Mutating a Minibinder Against a Peptidyl-Prolyl Isomerase

The target is a peptidyl-prolyl cis-trans isomerase from Mycobacteriales, or possibly one domain of it: MVTVTPPFSVAETRVHTLQAGSGPVVADTATVSVCYMGVNGRDGSVFDSSYQRGTPVDFPLNSVVPGFQKAIAGQNVGSTVAVAMNSADGYPEGQPGAGILPGDSLVFAIKILDVTG

The starting design is a minibinder of 94 residues: SLKVKIVLKGKKIYLKIIIEVRHKKGIYKVEKRIYKATLLLAKSLEDKVKMVIVTIKKAVRKILKEKGLDHEKELEIILKEKYEKVKEFIEKNQ

Modelled complex:
Amino acid sequence: MVTVTPPFSVAETRVHTLQAGSGPVVADTATVSVCYMGVNGRDGSVFDSSYQRGTPVDFPLNSVVPGFQKAIAGQNVGSTVAVAMNSADGYPEGQPGAGILPGDSLVFAIKILDVTG
Amino acid sequence: SLKVKIVLKGKKIYLKIIIEVRHKKGIYKVEKRIYKATLLLAKSLEDKVKMVIVTIKKAVRKILKEKGLDHEKELEIILKEKYEKVKEFIEKNQ
Repeated sequence: MVTVTPPFSVAETRVHTLQAGSGPVVADTATVSVCYMGVNGRDGSVFDSSYQRGTPVDFPLNSVVPGFQKAIAGQNVGSTVAVAMNSADGYPEGQPGAGILPGDSLVFAIKILDVTG
Repeated sequence: SLKVKIVLKGKKIYLKIIIEVRHKKGIYKVEKRIYKATLLLAKSLEDKVKMVIVTIKKAVRKILKEKGLDHEKELEIILKEKYEKVKEFIEKNQ
């Protein structure tokens, strides 16, 4: 789980491996199965959480916002990763469906469960 | 031959995907959900479609593997044919 003290922002995307996994290395074009939680740095709100829904999610890394791809590419399967992504690597023009405004930095906690090719 | 039927239903917070796989060994059904919040992580409409297609592909491949079948080329053709149907649905249910 991740929380922030709002207001929080970063000038550049930062990735931190919270716990390293022992599985295969994730290629930057791979499809991964993950659990994740996303928090808006501006107000501390949780705008999405796969944990609340109880099921992992499959993502082609080429299809997701750059900050999410940066957090996962090069990690080992089994890792828990935190990423603080700047606006450019997230939603530079905002995302009203998630309550994200232009300029918002986002923080994700991601558990990488599996990789496919 | 392999046949795949896909029914897409929009719910308040997720898309429901009903998948029916037909082959000479039988007919198999599975349901998947993709939450609308999850789709927001995609960079574009096209990438949302890719996420849905990948979910379907994984579900079908699991069924085929459990039955000892390998229809990879047929599955790729079927999924290419379903692309526009999925795209139209996502546009309608954004």

The site on the target combines aromatic residues, including Tyr36, Phe59, Phe68 and Phe108, with polar ones such as Asp48, Arg53, Asp58 and Ser63. The binder meets it mainly through its first two helices and the loop between them. All structures here are computed rather than measured, as is every verdict on whether a mutation helps, harms or leaves binding alone. Each candidate carries a mutation in the binder and is compared with the incumbent, the best design so far.

What happens with Ala37→Lys, in the binder's first helix?

Result: The candidate is a better predicted binder and becomes the incumbent. Alanine only grazes the target's Asp48 and Arg53, whereas lysine hydrogen-bonds to the backbone of target Phe47. Its longer reach probably helps, as may a positive charge near the acidic Asp48.

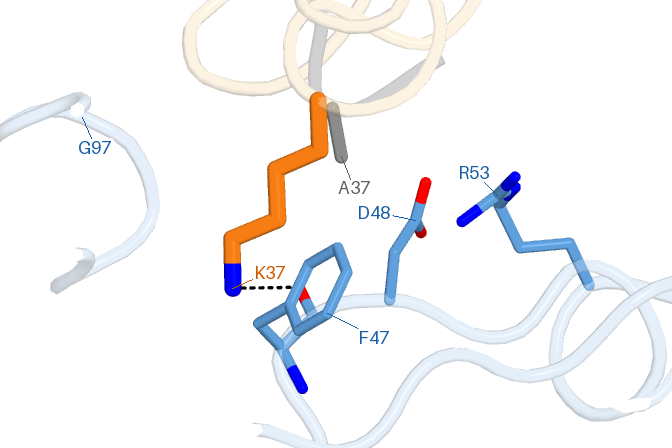
Ala37→Lys, with the old side chain gray, the new one orange, and target Phe47, Asp48 and Arg53 blue. Each close-up shows one of several predicted models, with close polar atoms joined by dashes; the text goes by what most predictions agree on, which may be fewer bonds.

How does Asp47→Glu fare in the second helix?

Result: Predicted binding is weaker, so aspartate stays. Both side chains rest against target Ser63, but only aspartate hydrogen-bonds to it. The charge is unchanged, which suggests that the extra methylene carries the carboxylate out of position.

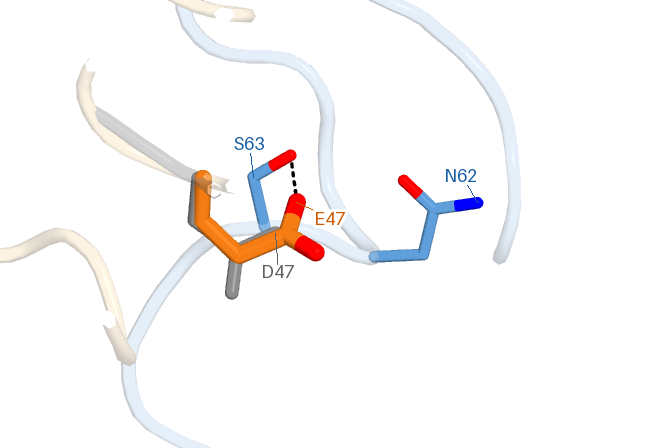
Asp47→Glu beside target Asn62 and Ser63.

What does Thr38→Pro do to the first helix's hold on the target?

Result: This candidate scores far above the incumbent and replaces it. Threonine hydrogen-bonds to target Tyr36 and Arg53 and lies against Val57 and Phe59. Proline gives up those bonds and nestles against Arg53, Val57 and Phe59. Elsewhere, binder Tyr35 now reaches target Thr55, and binder Met51 reaches target Pro60. Proline is often comfortable near the start of a helix, and its rigid ring may steady this one while fitting a largely nonpolar patch.

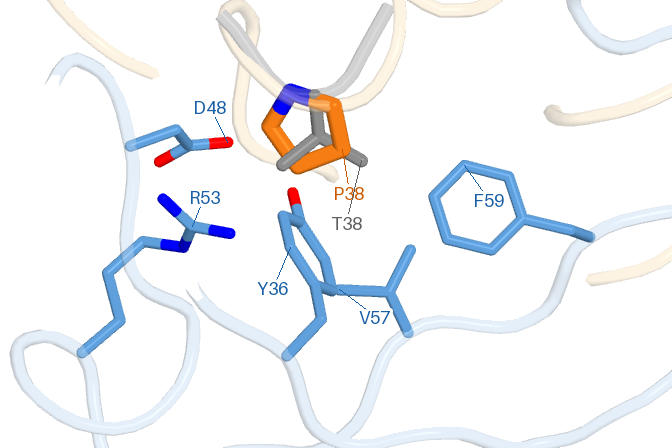
Thr38→Pro among target Tyr36, Arg53, Val57 and Phe59.

In the loop that follows, what comes of Lys43→His?

Result: It makes a poorer predicted binder and is dropped. Histidine keeps the main-chain hydrogen bond with target Ser63 and the contacts with Ser63 and Val64. It also touches target Pro66, and trades lysine's bond to the Asn62 backbone for one to the Val64 backbone. The original bond, or lysine's charge, seems worth more than these additions.

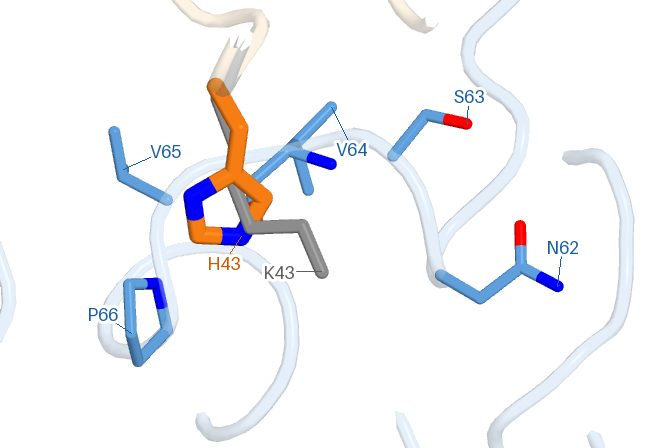
Lys43→His along the target stretch from Asn62 to Pro66.

What about Tyr83→Phe, in the third helix?

Result: Predicted binding is about the same, and the incumbent stands. Neither ring has a lasting contact with the target, so removing the hydroxyl takes nothing directly from the interface.

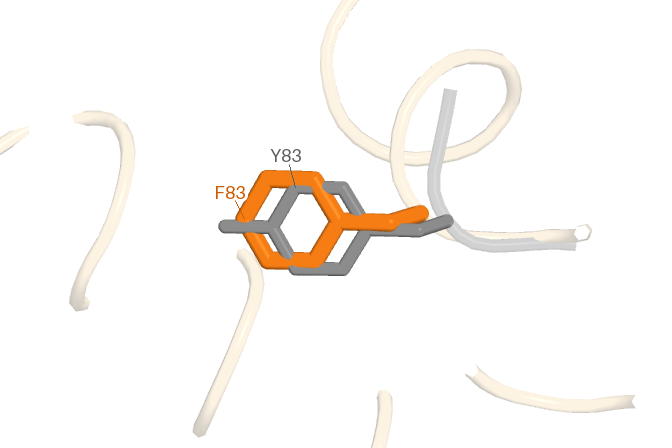
Tyr83→Phe, with no target residue close enough to draw.

Back in the loop, how does Ala42→Arg turn out?

Result: Predicted binding is far weaker, and alanine remains. Alanine just brushes target Ser63 and Val64, while arginine presses on Phe59 and Ser63. Binder Leu41 gains contact with target Phe47, but binder Asp47 loses its hydrogen bond to Ser63, and binder Tyr35 and Leu40 part from target Thr55 and Gly97, respectively. A large side chain here may wedge the surrounding interface out of place.

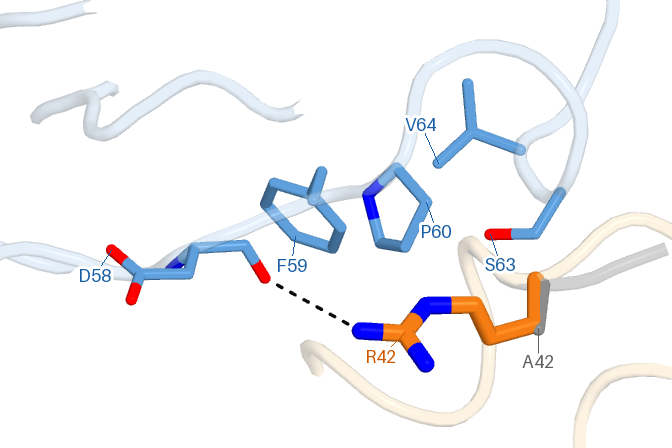
Ala42→Arg near target Phe59, Pro60, Ser63 and Val64.

What should we expect of Leu41→Lys, in the first helix?

Result: The candidate scores far below the incumbent and is set aside. Leucine sits among target Tyr36, Phe59, Phe68 and Phe108, its backbone hydrogen-bonded to that of target Val65. Lysine keeps all of this and adds a salt bridge to target Asp48, though binder Tyr35 leaves target Thr55. The likely cost is stripping water from a charged group in an aromatic pocket, which a salt bridge need not repay.

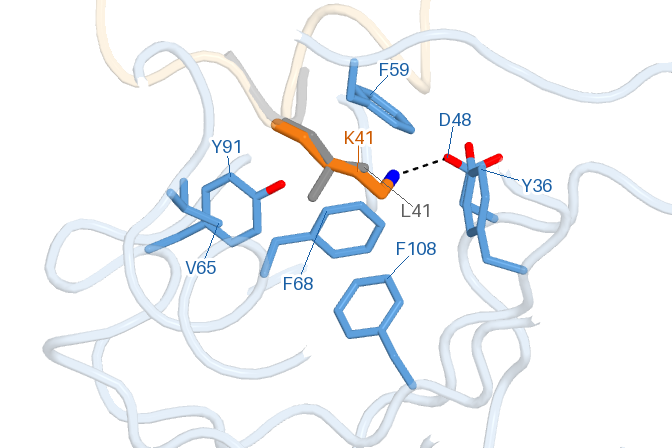
Leu41→Lys amid target Tyr36, Asp48, Phe59, Phe68 and Phe108.

Where does Val54→Ser, in the second helix, leave the design?

Result: It is a poorer predicted binder, so valine is kept. Valine leans on target Thr31 and Pro60, which the smaller, polar serine scarcely reaches. Binder Tyr35 also loses touch with target Thr55. This spot appears to reward some nonpolar bulk.

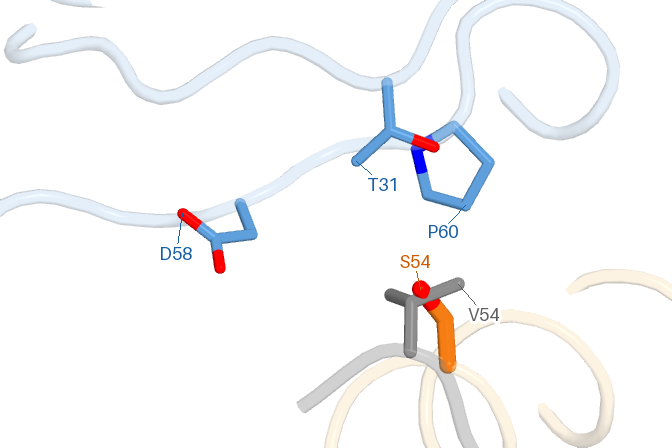
Val54→Ser opposite target Thr31, Asp58 and Pro60.

What follows from Ile6→Leu, in the first strand?

Result: The candidate scores about level with the incumbent and is not adopted. Neither isomer engages the target steadily. Binder Lys58 stops lying against target Asp58, at no evident cost.

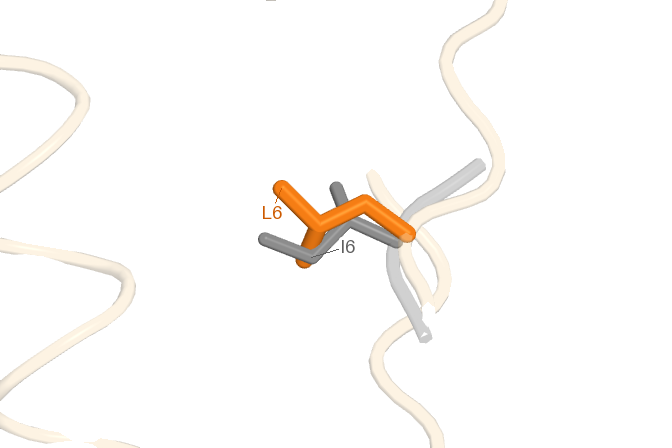
Ile6→Leu, with no target residue within drawing range.

How does the loop take Ala42→Leu?

Result: This is a much poorer predicted binder, and the incumbent holds. Where alanine skims target Ser63 and Val64, leucine bears on both and on Phe59. Meanwhile binder Tyr35, Lys43 and Met51 lose their respective contacts with target Thr55, Val64 and Pro60. Since an uncharged residue fares as badly as arginine, size is the likelier problem.

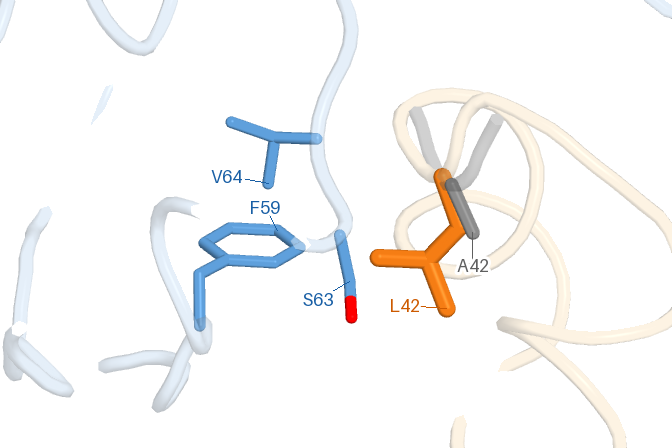
Ala42→Leu beside target Phe59, Ser63 and Val64.

What is the effect of Ile13→Glu, in an earlier loop?

Result: Predicted binding hardly moves, and isoleucine stays. Replacing a hydrocarbon with an acid is a big chemical change, but neither residue keeps up any contact with the target.

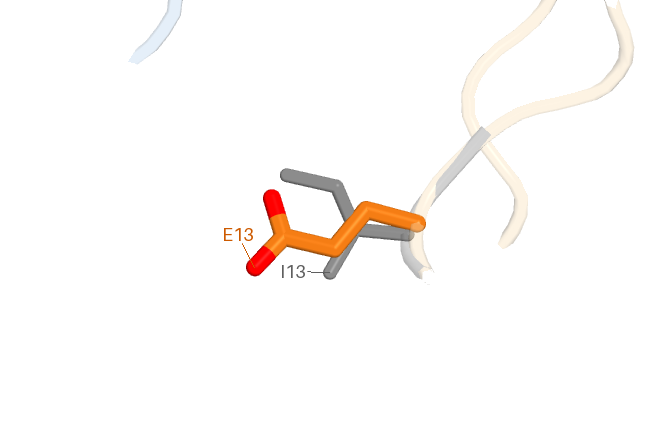
Ile13→Glu, with no target residue near enough to show.

And Glu88→Asp, in the third helix?

Result: The two designs score about alike, so the incumbent is retained. The acid makes no persistent target contact at either length. Compare binder position 47, where the choice between these same residues matters and a hydrogen bond to the target is involved.

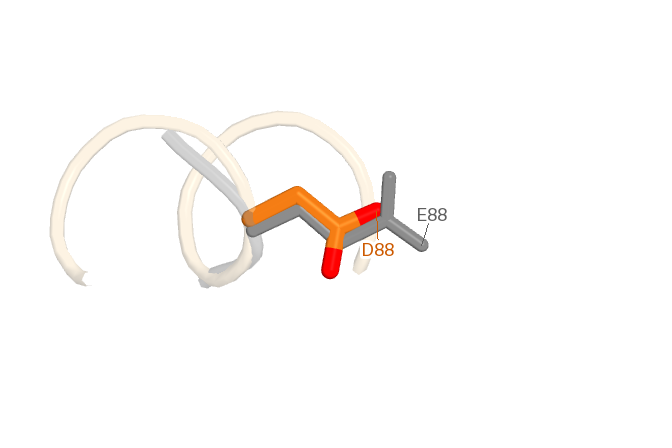
Glu88→Asp, with no target residue close enough to appear.

How does Tyr35→His, in the third strand, compare?

Result: It is about as good a predicted binder, and tyrosine stays. Tyrosine lies against target Arg53 and Thr55, histidine against Arg53 alone. The Thr55 contact therefore looks dispensable, and its loss is unlikely by itself to explain the earlier setbacks.

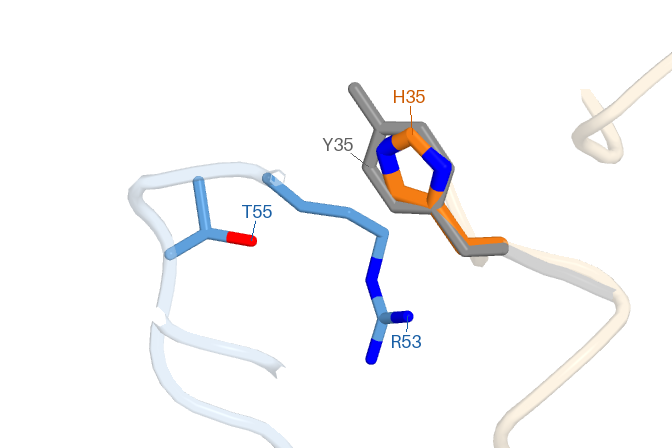
Tyr35→His next to target Arg53 and Thr55.

What does Lys37→His bring to the first helix?

Result: The candidate scores below the incumbent, which keeps its lysine. Both residues bond to the backbone of target Phe47 and touch Asp48. Histidine adds a hydrogen bond to Asp48 and contacts with target Phe47 and Ala98, while binder Leu41 gains target Val64 and binder Val54 gains target Asp58. However, binder Pro38 and Leu41 both come away from target Phe59. Losing that aromatic contact, or the positive charge, may outweigh the gains.

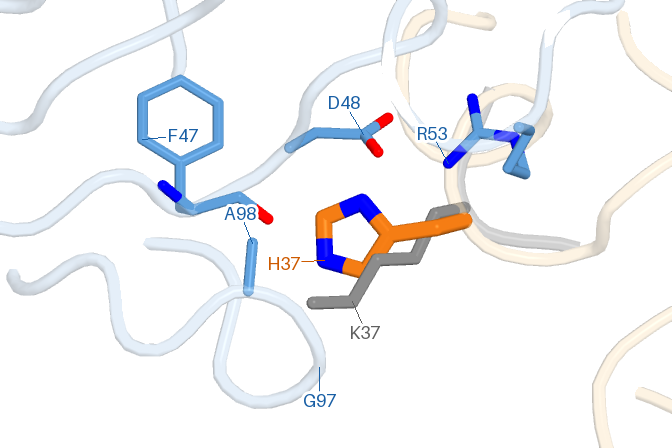
Lys37→His near target Phe47, Asp48 and Ala98.

A turn further along, what happens with Leu40→Arg?

Result: Predicted binding is essentially unchanged, and leucine remains. Arginine preserves the hydrogen bond from its own backbone to target Tyr91 and the contacts with target Gln95 and Gly97. It also reaches target Ala98 and bonds to the Gly97 backbone, but binder Lys37 loses its bond to target Phe47. The gains and the loss may roughly cancel.

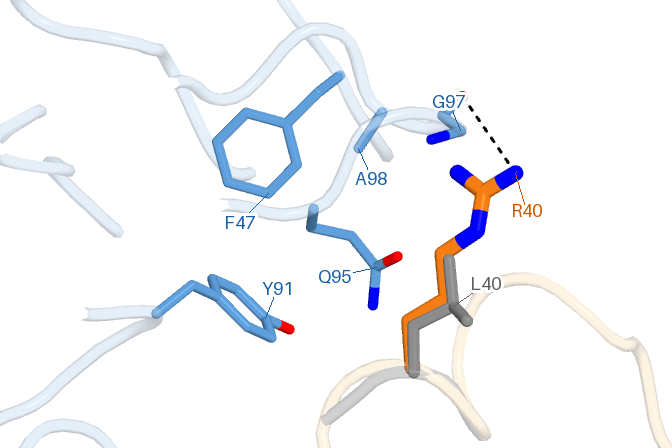
Leu40→Arg with target Tyr91, Gln95, Gly97 and Ala98.

Where does Lys37→Arg land?

Result: It scores on a par with the incumbent and is not carried forward. Arginine retains the bond to the target's Phe47 backbone and the Asp48 contact, and adds a bond to the backbone of target Gly97. Binder Leu40 no longer rests on Gly97, nor binder Lys58 on target Asp58. Either long, positive side chain appears to serve here.

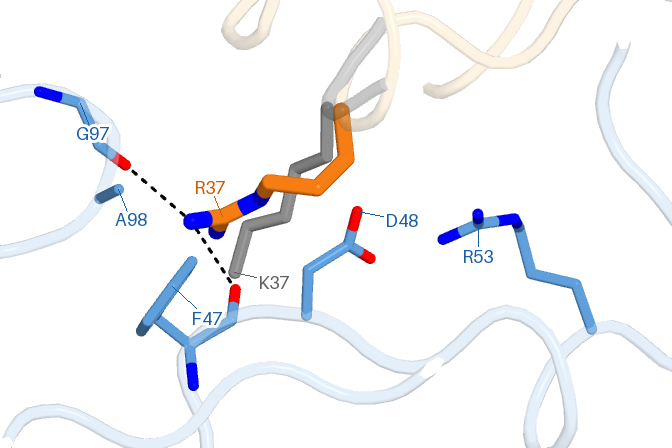
Lys37→Arg near target Phe47, Asp48 and Gly97.

In the second helix, what comes of Met51→Phe?

Result: Predicted binding is weaker, so methionine is retained. Both residues lie against target Phe59 and Pro60, and the contacts do not explain the difference. Possibly a flexible chain fits this surface better than a rigid ring.

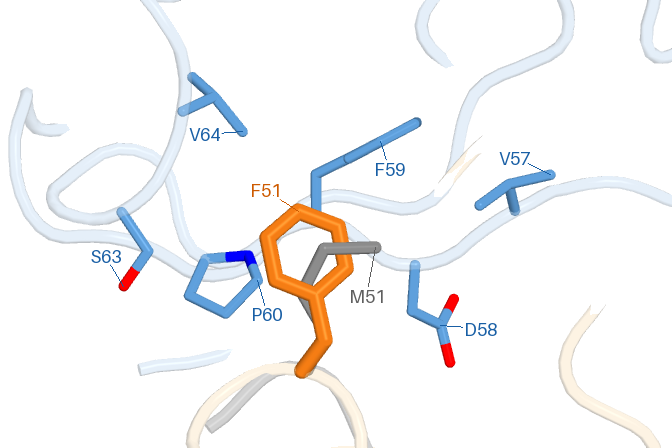
Met51→Phe facing target Phe59, Pro60 and their neighbors.

How does Ala42→Lys fare in the loop?

Result: The candidate falls far below the incumbent in predicted binding and is discarded. Lysine turns alanine's glancing touch on target Ser63 into a close contact with a hydrogen bond. Yet binder Asp47 loses its own bond to Ser63, and binder Tyr35 and Leu40 separate from target Thr55 and Gly97, respectively. As with arginine and leucine, crowding is the plausible cause.

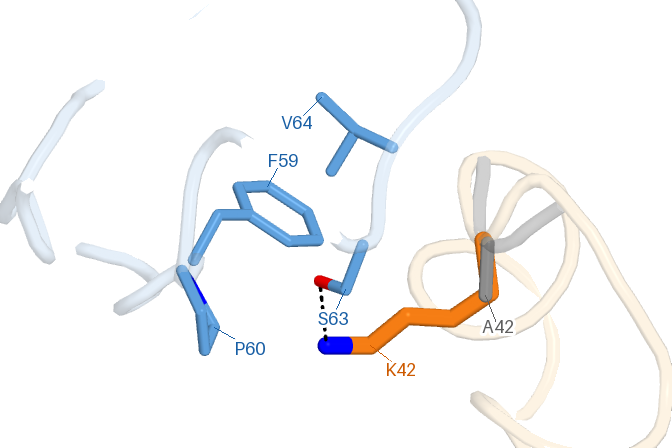
Ala42→Lys beside target Phe59, Pro60, Ser63 and Val64.

The best design overall carries Ala37→Lys and Thr38→Pro, and is a far better predicted binder than the start, with a confidently modelled interface: SLKVKIVLKGKKIYLKIIIEVRHKKGIYKVEKRIYKKPLLLAKSLEDKVKMVIVTIKKAVRKILKEKGLDHEKELEIILKEKYEKVKEFIEKNQ

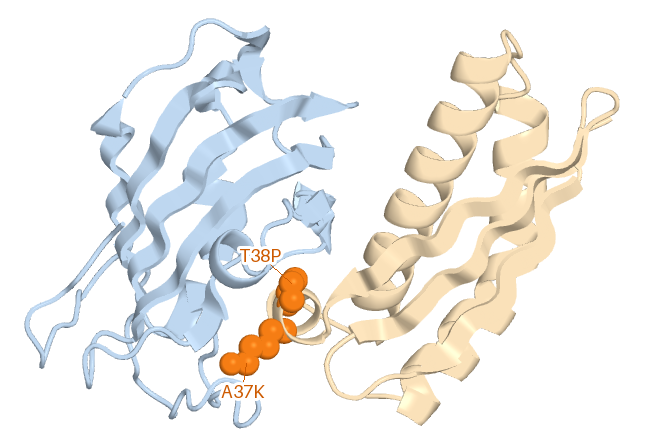
The final complex, with the target pale blue, the binder pale orange, and the side chains from Ala37→Lys and Thr38→Pro as orange spheres.

What, then, does this target want from a binder? In the first helix, the predictions favor nonpolar Leu41 in the pocket of target Tyr36, Phe59, Phe68 and Phe108, along with Pro38 against target Arg53, Val57 and Phe59. They favor a long, positive side chain at binder position 37, lysine or arginine, near target Phe47 and Asp48. Binder position 40 accepts leucine or arginine, and position 35 in the preceding strand accepts tyrosine or histidine.

In the binder's loop and second helix, the predictions favor a small Ala42, with Lys43 bonding to the backbone of target Asn62 and the short acid Asp47 bonding to target Ser63. Flexible Met51 and nonpolar Val54 suit the surface around target Pro60. The mutations tried away from the interface make little difference.

Above all, the predictions argue against bulk at binder position 42 and a buried charge at 41. They also disfavor histidine at 37 or 43, glutamate at 47, phenylalanine at 51 and serine at 54. A new contact has to be weighed against what it buries and what it displaces nearby.